Q: The target is a restriction endonuclease from Halobacteria.

Target sequence: MGSFATSVQASLRDQLAVRHPELEWETEYHIAGTPVDVAGTTDSHLYLLELEWRRADPADNAAKLFRHLDEETVEGTTVVLFQIFTEYYQLARGGVSSKRKNAEFVGRIATETIDQLTYRPVEFELDPPKRGADRPENWEEIADETAVRISNLISDDEPES

Starting minibinder: GFLAPFPPNMRFLLRLLKRLMRKYIASGGDPALRKLFEEFKAFNFALAPGDEDVIEAYLASDSDSDDADDDQ

Predicted structure:
């Protein structure tokens, strides 16, 4: 985990904590010894954020997380996994790479077959810096915008009436 | 068991495939579930030649034994 990734995690945690103070927010949340970048929790809800910078097989990462969630989640807890994809996974002509399409498909399967679980893919509108490169100057703005999108999805997930 | 050659995450996804099959059957043939099941069967997990036969045998196997095969 590089220091930039740590900074992005902390920014997302802080922004979501402001918007959803009823949730307990932390970075490096562990499920079966596996860290997830950010989590927001209550007694009945678990919101997980996993940022995919350049991972070769994000579908396999999702499957790993779903396997642990299926095995470990207390009955009655609602779980939402936000898998957050950088622009590494976008095609120059528009649309998304097969790596991301595969992960999204795995997420659809998990949502359909694991009663407590919902999967939501999210954009992180930043081209990940190459090894040794400076952080993009607007990265904090992008993290804020991403937190807003996740916050809106959390609000849509919450039960009404 | 059937799934012993597969990595743990792939074995888990194949267990979800079987759950989806059982859900489709229990629904009385819901077309949306059938479509999703067929898409998942076709999903490329970078399978080796012959893996499709293993998967078909697993799907056809007794539902009481499928979890035991995953523990090997």
């Amino acid at each position: 985990m590089g220091s930039f990734a740590t900074s992005v995690q902390a920014s997302l945690r802080d922004q979501l904590a402001v918007r959803h103070p009823e949730l307990e927010w932390e970075t490096e949340y562990h499920i079966a010894g596996t860290p997830v970048d950010v989590a927001g929790t209550t007694d009945s809800h678990l919101y997980l954020l996993e940022l995919e910078w350049r991972r070769a097989d994000p579908a396999d990462n999702a499957a790993k997380l779903f396997r642990h969630l299926d095995e470990e989640t207390v009955e009655g807890t609602t779980v939402v996994l936000f898998q957050i994809f950088t622009e590494y996974y976008q095609l120059a002509r528009g649309g998304v790479s097969s790596k991301r399409k595969n992960a999204e498909f795995v997420g659809r399967i998990a949502t359909e077959t694991i009663d407590q679980l919902t999967y939501r893919p999210v954009e992180f509108e930043l081209d990940p810096p190459k090894r040794g490169a400076d952080r993009p100057e607007n990265w904090e703005e992008i993290a804020d915008e991403t937190a807003v999108r996740i916050s809106n999805l959390i609000s849509d997930d919450e039960p009404e009436s | 068991g059937f799934l012993a050659p597969f990595p743990p995450n792939m074995r888990f996804l194949l267990r979800l495939l079987k759950r989806l099959m059982r859900k489709y059957i229990a629904s009385g043939g819901d077309p949306a579930l059938r479509k999703l099941f067929e898409e998942f069967k076709a999903f490329n997990f970078a399978l080796a030649p012959g893996d499709e036969d293993v998967i078909e045998a697993y799907l056809a196997s007794d539902s009481d034994s499928d979890d035991a095969d995953d523990d090997q």

A: Every structure and change in binding described here is computed rather than measured.

Q: What does L13V/F43R do?

A: Predicted binding is about the same, so the starting design remains the baseline. In the binder's first helix, the shorter Val13 keeps target Val106 but loses Ala63. In its second, Arg43 lies against target Asn102 and Phe105, as phenylalanine does, and adds Lys101. Binder Phe45 also joins the interface, perhaps offsetting the losses.

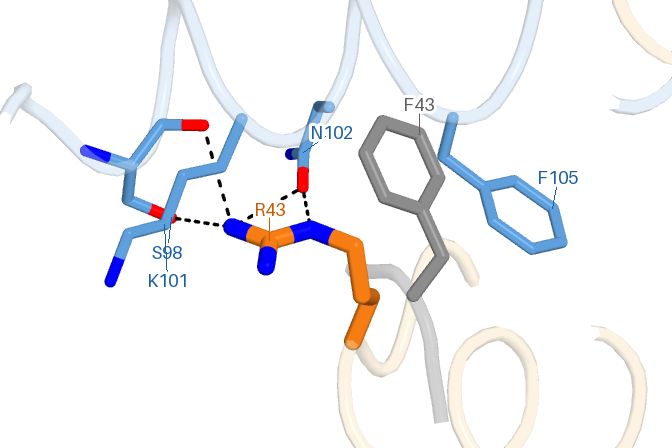
F43R near target Lys101, Asn102 and Phe105, with the old side chain overlaid in gray, the new one in orange and target residues in blue. Dashes in these pictures mark polar contacts in a single prediction; a bond that most other predictions lack is treated as absent in the text.

Q: And N9E/E39W, one mutation in each of those helices?

A: This is expected to reduce affinity sharply. In the baseline, binder Asn9 hydrogen-bonds to target Asp60 and Arg67, while binder Glu39 forms a salt bridge with target Arg108. Tryptophan cannot supply that charge, but the variant has no reliable placement, leaving the cause unclear.

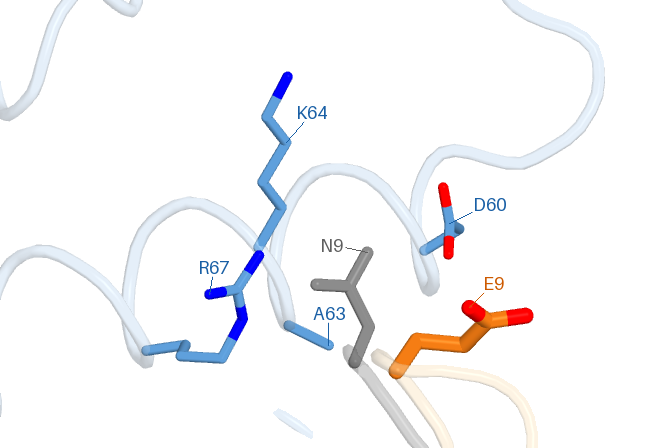
N9E beside target Asp60, Ala63, Lys64 and Arg67.

Q: How about N9T/L16H, both in the first helix?

A: The pair is predicted to diminish binding. Thr9 keeps a hydrogen bond to the backbone of target Asp60 but loses those to its side chain and Arg67. His16 gains one to target Thr113, yet puts a polar ring against Ile109 and Ile114, which probably suit leucine better. The binder also shifts, drawing its Phe12 away from target Arg67 and Asp70.

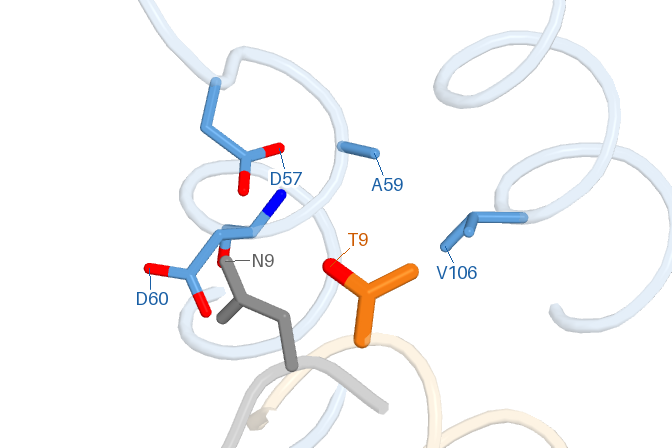
N9T near target Ala59 and Asp60, with the old binder overlaid on the new pose.

Q: What comes of L36F/E39F in the second helix?

A: Expected affinity is greatly reduced. Binder Leu36 normally rests against target Ile109 and Glu112. Two bulky rings may fit poorly along this helix, and Phe39 cannot form the salt bridge to target Arg108, but there is no trustworthy structure to confirm either idea.

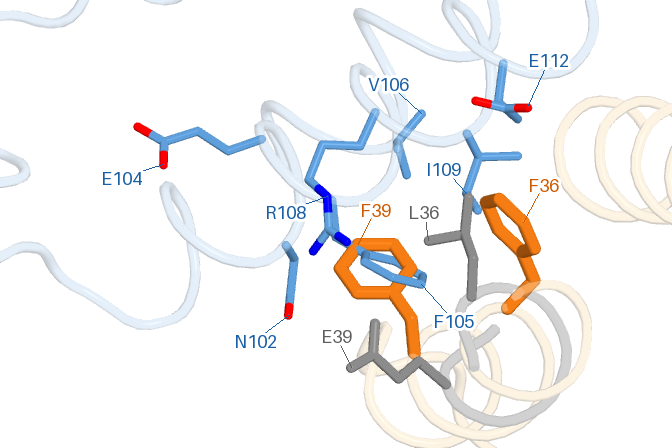
L36F/E39F superimposed on the earlier pose, near target Phe105, Arg108, Ile109 and Glu112.

Q: The next step is F12D/L36H. How does it fare?

A: It is predicted to diminish binding. Binder Phe12, in the first helix, spans target Phe66, Arg67 and Asp70. Aspartate pairs with Arg67 but loses the other two, while His36 retains only target Ile109. A new salt bridge seemingly cannot repay the lost packing.

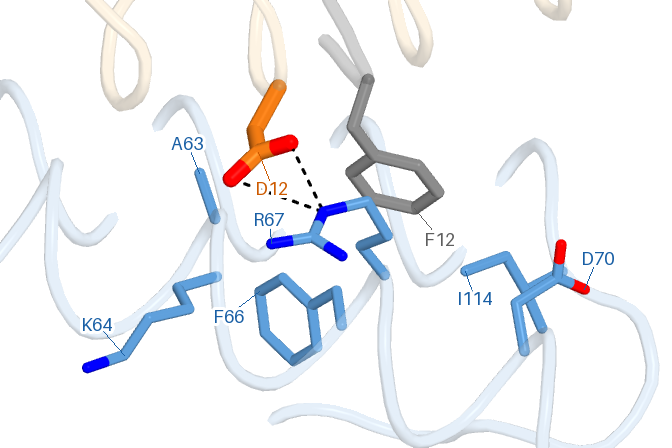
F12D among target Ala63, Phe66, Arg67 and Asp70.

Q: What about F12W/L36V at the same positions?

A: Reduced affinity is expected here too. Trp12 stays against target Phe66 and hydrogen-bonds to Asp70, but binder Arg19 loses its salt bridge to that aspartate. The smaller Val36 touches target Arg108 instead of Ile109 and Glu112. Either mutation could be responsible.

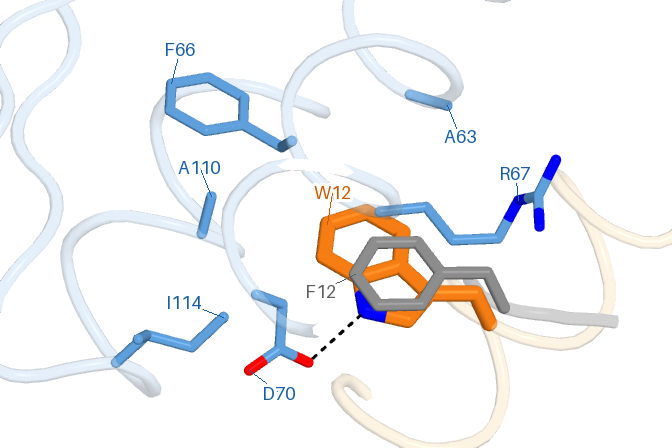
F12W beside target Phe66, Arg67 and Asp70.

Q: And P8Y/F40V?

A: Predicted binding is diminished. In the first helix, Tyr8 hydrogen-bonds to target Arg67, which proline only grazes. In the second, Val40 keeps phenylalanine's partners, target Phe105 and Ile109. These contacts do not explain the decline.

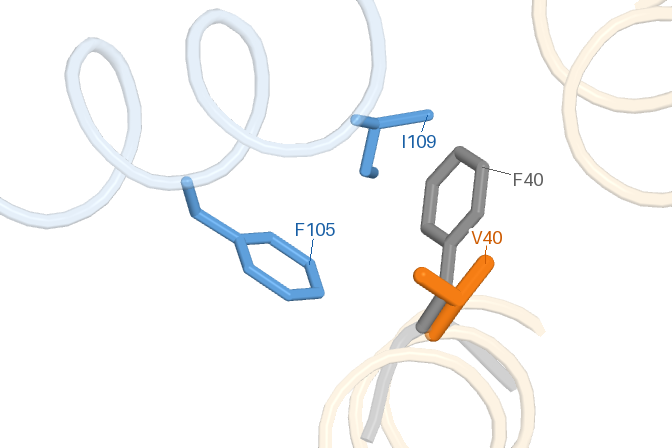
F40V facing target Phe105 and Ile109.

Q: What happens with F12Q/F43Q?

A: This step is expected to reduce affinity severely. It removes the rings that meet target Phe66 and Phe105, one on each binder helix. Polar glutamine is plausibly a poor substitute, though the variant cannot be positioned with any certainty.

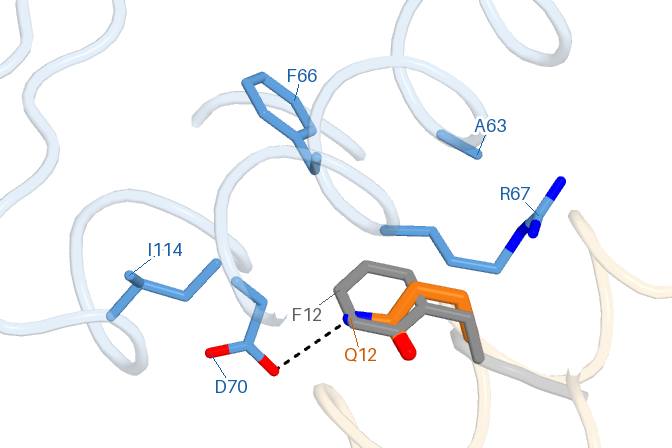
F12Q near target Phe66, Arg67 and Asp70.

Q: How does L36F/F43Y compare with the baseline?

A: It is predicted to diminish binding. Phe36 keeps target Ile109 and trades Glu112 for Phe105 and Arg108. Tyr43 leaves target Asn102 and Phe105 for Lys101, and binder Glu39 also loses Phe105. The added bulk may disturb how the second helix sits.

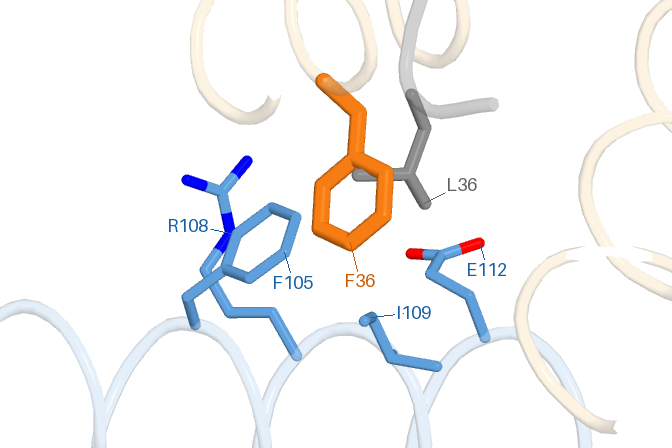
L36F among target Phe105, Arg108, Ile109 and Glu112.

Q: And F40Y/F43L?

A: Expected affinity hardly moves, and the baseline stays. Leu43 preserves the contacts with target Asn102 and Phe105, suggesting that a ring is optional there. Tyr40 loses target Ile109, but binder Leu17 now reaches both it and Phe105, possibly compensating.

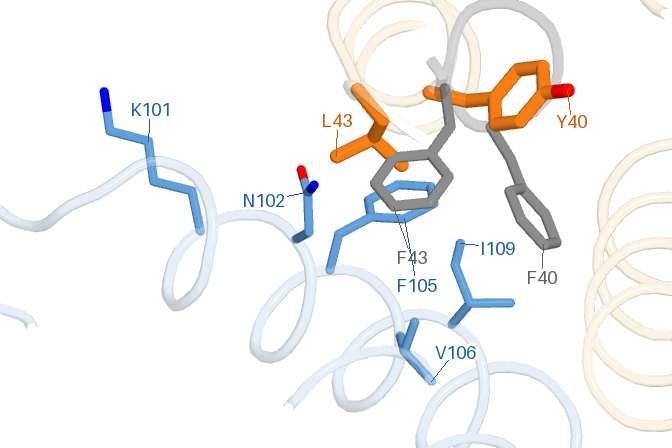
F40Y/F43L near target Asn102, Phe105 and Ile109.

Q: Back in the first helix, what does N9S/F12I do?

A: Binding is predicted to diminish greatly. Ser9 still hydrogen-bonds to target Asp60 but no longer reaches Arg67. Ile12 settles against target Ala63, Lys64 and Arg67, giving up Phe66 and Asp70. Being hydrophobic may not suffice at position 12, although the two effects cannot be separated.

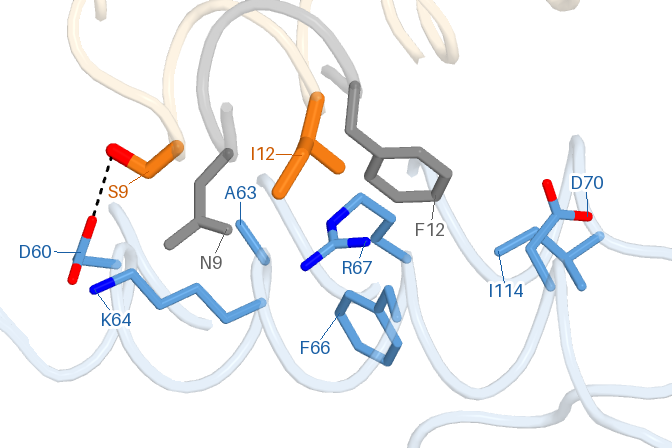
N9S/F12I beside target Asp60, Ala63, Phe66 and Arg67.

Q: What about L16V/L36K?

A: A large reduction in affinity is expected. Both binder leucines touch target Ile109 in the baseline, from different helices. Shortening one and charging the other could break up that hydrophobic cluster, but no dependable arrangement of the complex emerges.

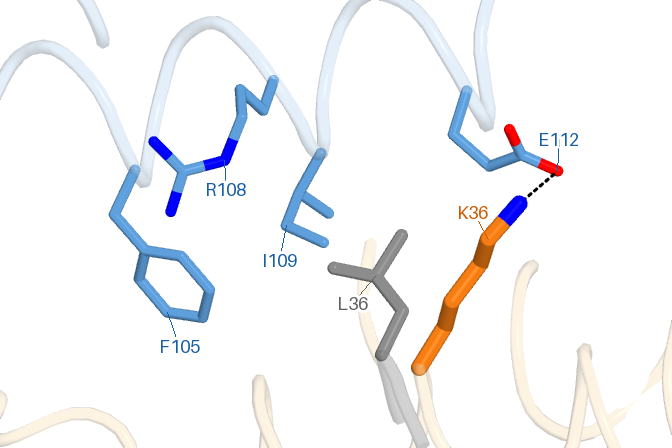
L36K near target Arg108, Ile109 and Glu112.

Q: And N9F/A68S?

A: This pair is predicted to boost binding and becomes the baseline. Phe9 gives up asparagine's hydrogen bonds and lies against target Asp60, Ala63 and Lys64, so those bonds appear dispensable. Binder position 68, in the fourth helix, has no lasting target contact before or after. That makes position 9 the likelier cause, though it is not tested alone.

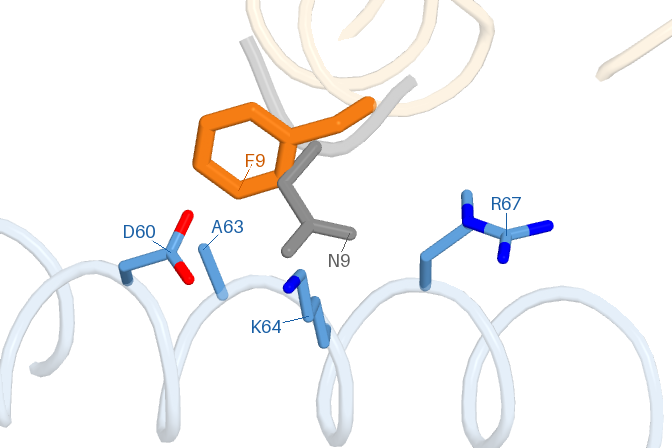
N9F beside target Asp60, Ala63, Lys64 and Arg67.

Q: From that baseline, what does F12W/L36D do?

A: It is expected to reduce affinity and is not kept. Trp12 again hydrogen-bonds to target Asp70. Asp36 gains a salt bridge with target Arg108 but loses Phe105 and Ile109 and sits near the like-charged Glu112, which loses its salt bridge to binder Lys23. Repulsion and lost hydrophobic contact may both contribute.

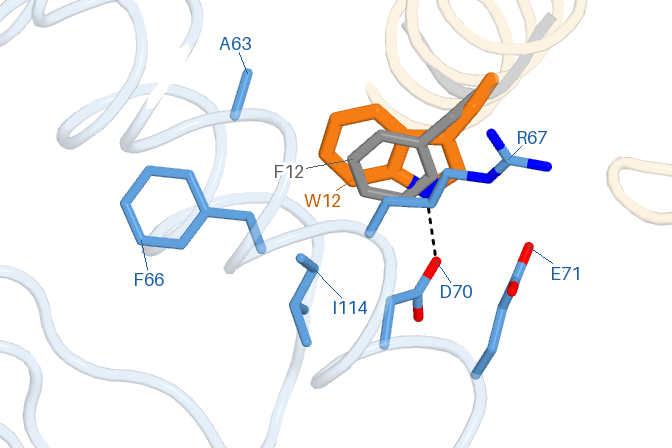
F12W among target Ala63, Phe66, Arg67 and Asp70.

Q: How does F9E/F40A fare?

A: Enhanced affinity is expected, and both mutations enter the baseline. Glu9 keeps target Ala63 and Lys64 and forms a salt bridge with Arg67, which may outweigh its closeness to the negative Asp60. Ala40, though small, still touches target Phe105 and Ile109, and binder Leu13 regains target Ala63. In hindsight, E39W looks the likelier problem in N9E/E39W, although the backgrounds differ.

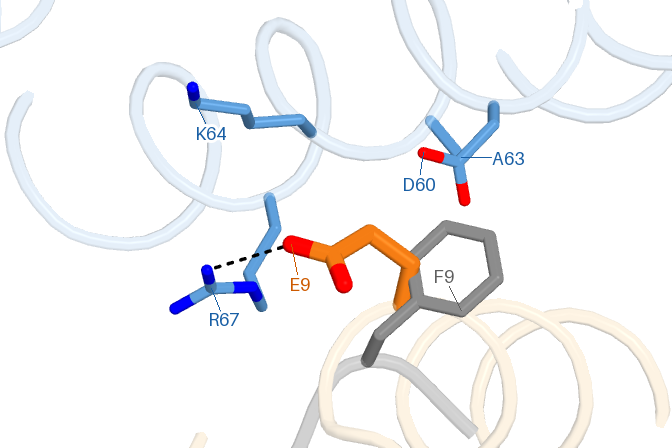
F9E near target Asp60, Ala63, Lys64 and Arg67.

Q: What about A4S/A40F?

A: Predicted binding is essentially unchanged, so the baseline stands. Binder position 4, in a loop, makes no consistent target contact either way. Phe40 meets target Phe105 and Ile109 just as alanine does. This hints that Glu9 matters more than Ala40 in the previous step.

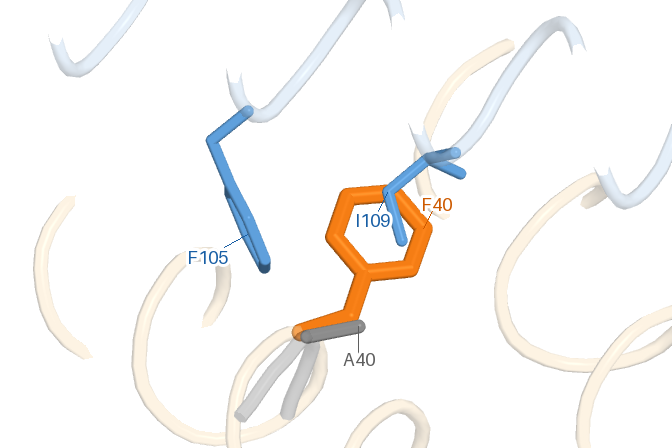
A40F facing target Phe105 and Ile109.

Q: And P8K/E39D?

A: Affinity is expected to stay about level, and neither mutation is carried forward. Lys8 rests against target Arg67, where proline has only a glancing contact. The shorter Asp39 keeps target Phe105 but loses the salt bridge to Arg108, suggesting that the bridge is not essential.

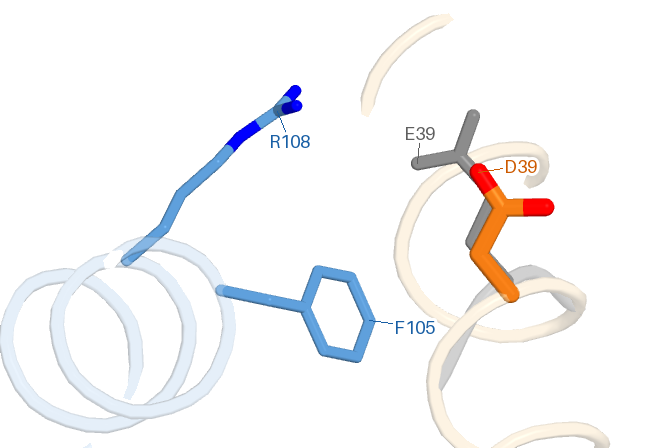
E39D beside target Phe105 and Arg108.

Q: Which design is best overall?

A: The one carrying N9E/F40A/A68S, which is predicted to bind far better than the start and has a confidently modelled interface.

Its sequence: GFLAPFPPEMRFLLRLLKRLMRKYIASGGDPALRKLFEEAKAFNFALAPGDEDVIEAYLASDSDSDDSDDDQ

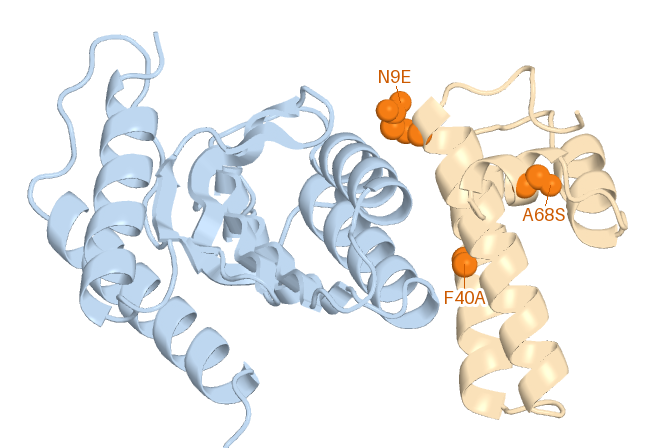
The whole final complex, with the target pale blue, the binder pale orange and the side chains of N9E/F40A/A68S as orange spheres.

Q: What does this target want from a binder?

A: The predictions favor two helices with a hydrophobic middle and charged edges. Binder Phe12 covers target Phe66 and Arg67, while leucines at 13, 16 and 36 cover target Val106, Ile109 and Ile114. At the edges, binder Glu9, Arg19 and Lys23 pair with target Arg67, Asp70 and Glu112, respectively. There is more freedom around target Phe105, where binder position 39 accepts either acidic residue, 40 alanine or an aromatic ring, and 43 phenylalanine, leucine or arginine.

The predictions disfavor replacing binder Phe12, Leu16 or Leu36, putting a large ring at 39, or using serine or threonine at 9. Because the mutations come in pairs, these preferences are inferences, but a new hydrogen bond or salt bridge repeatedly fails to rescue predicted binding when the central packing is altered.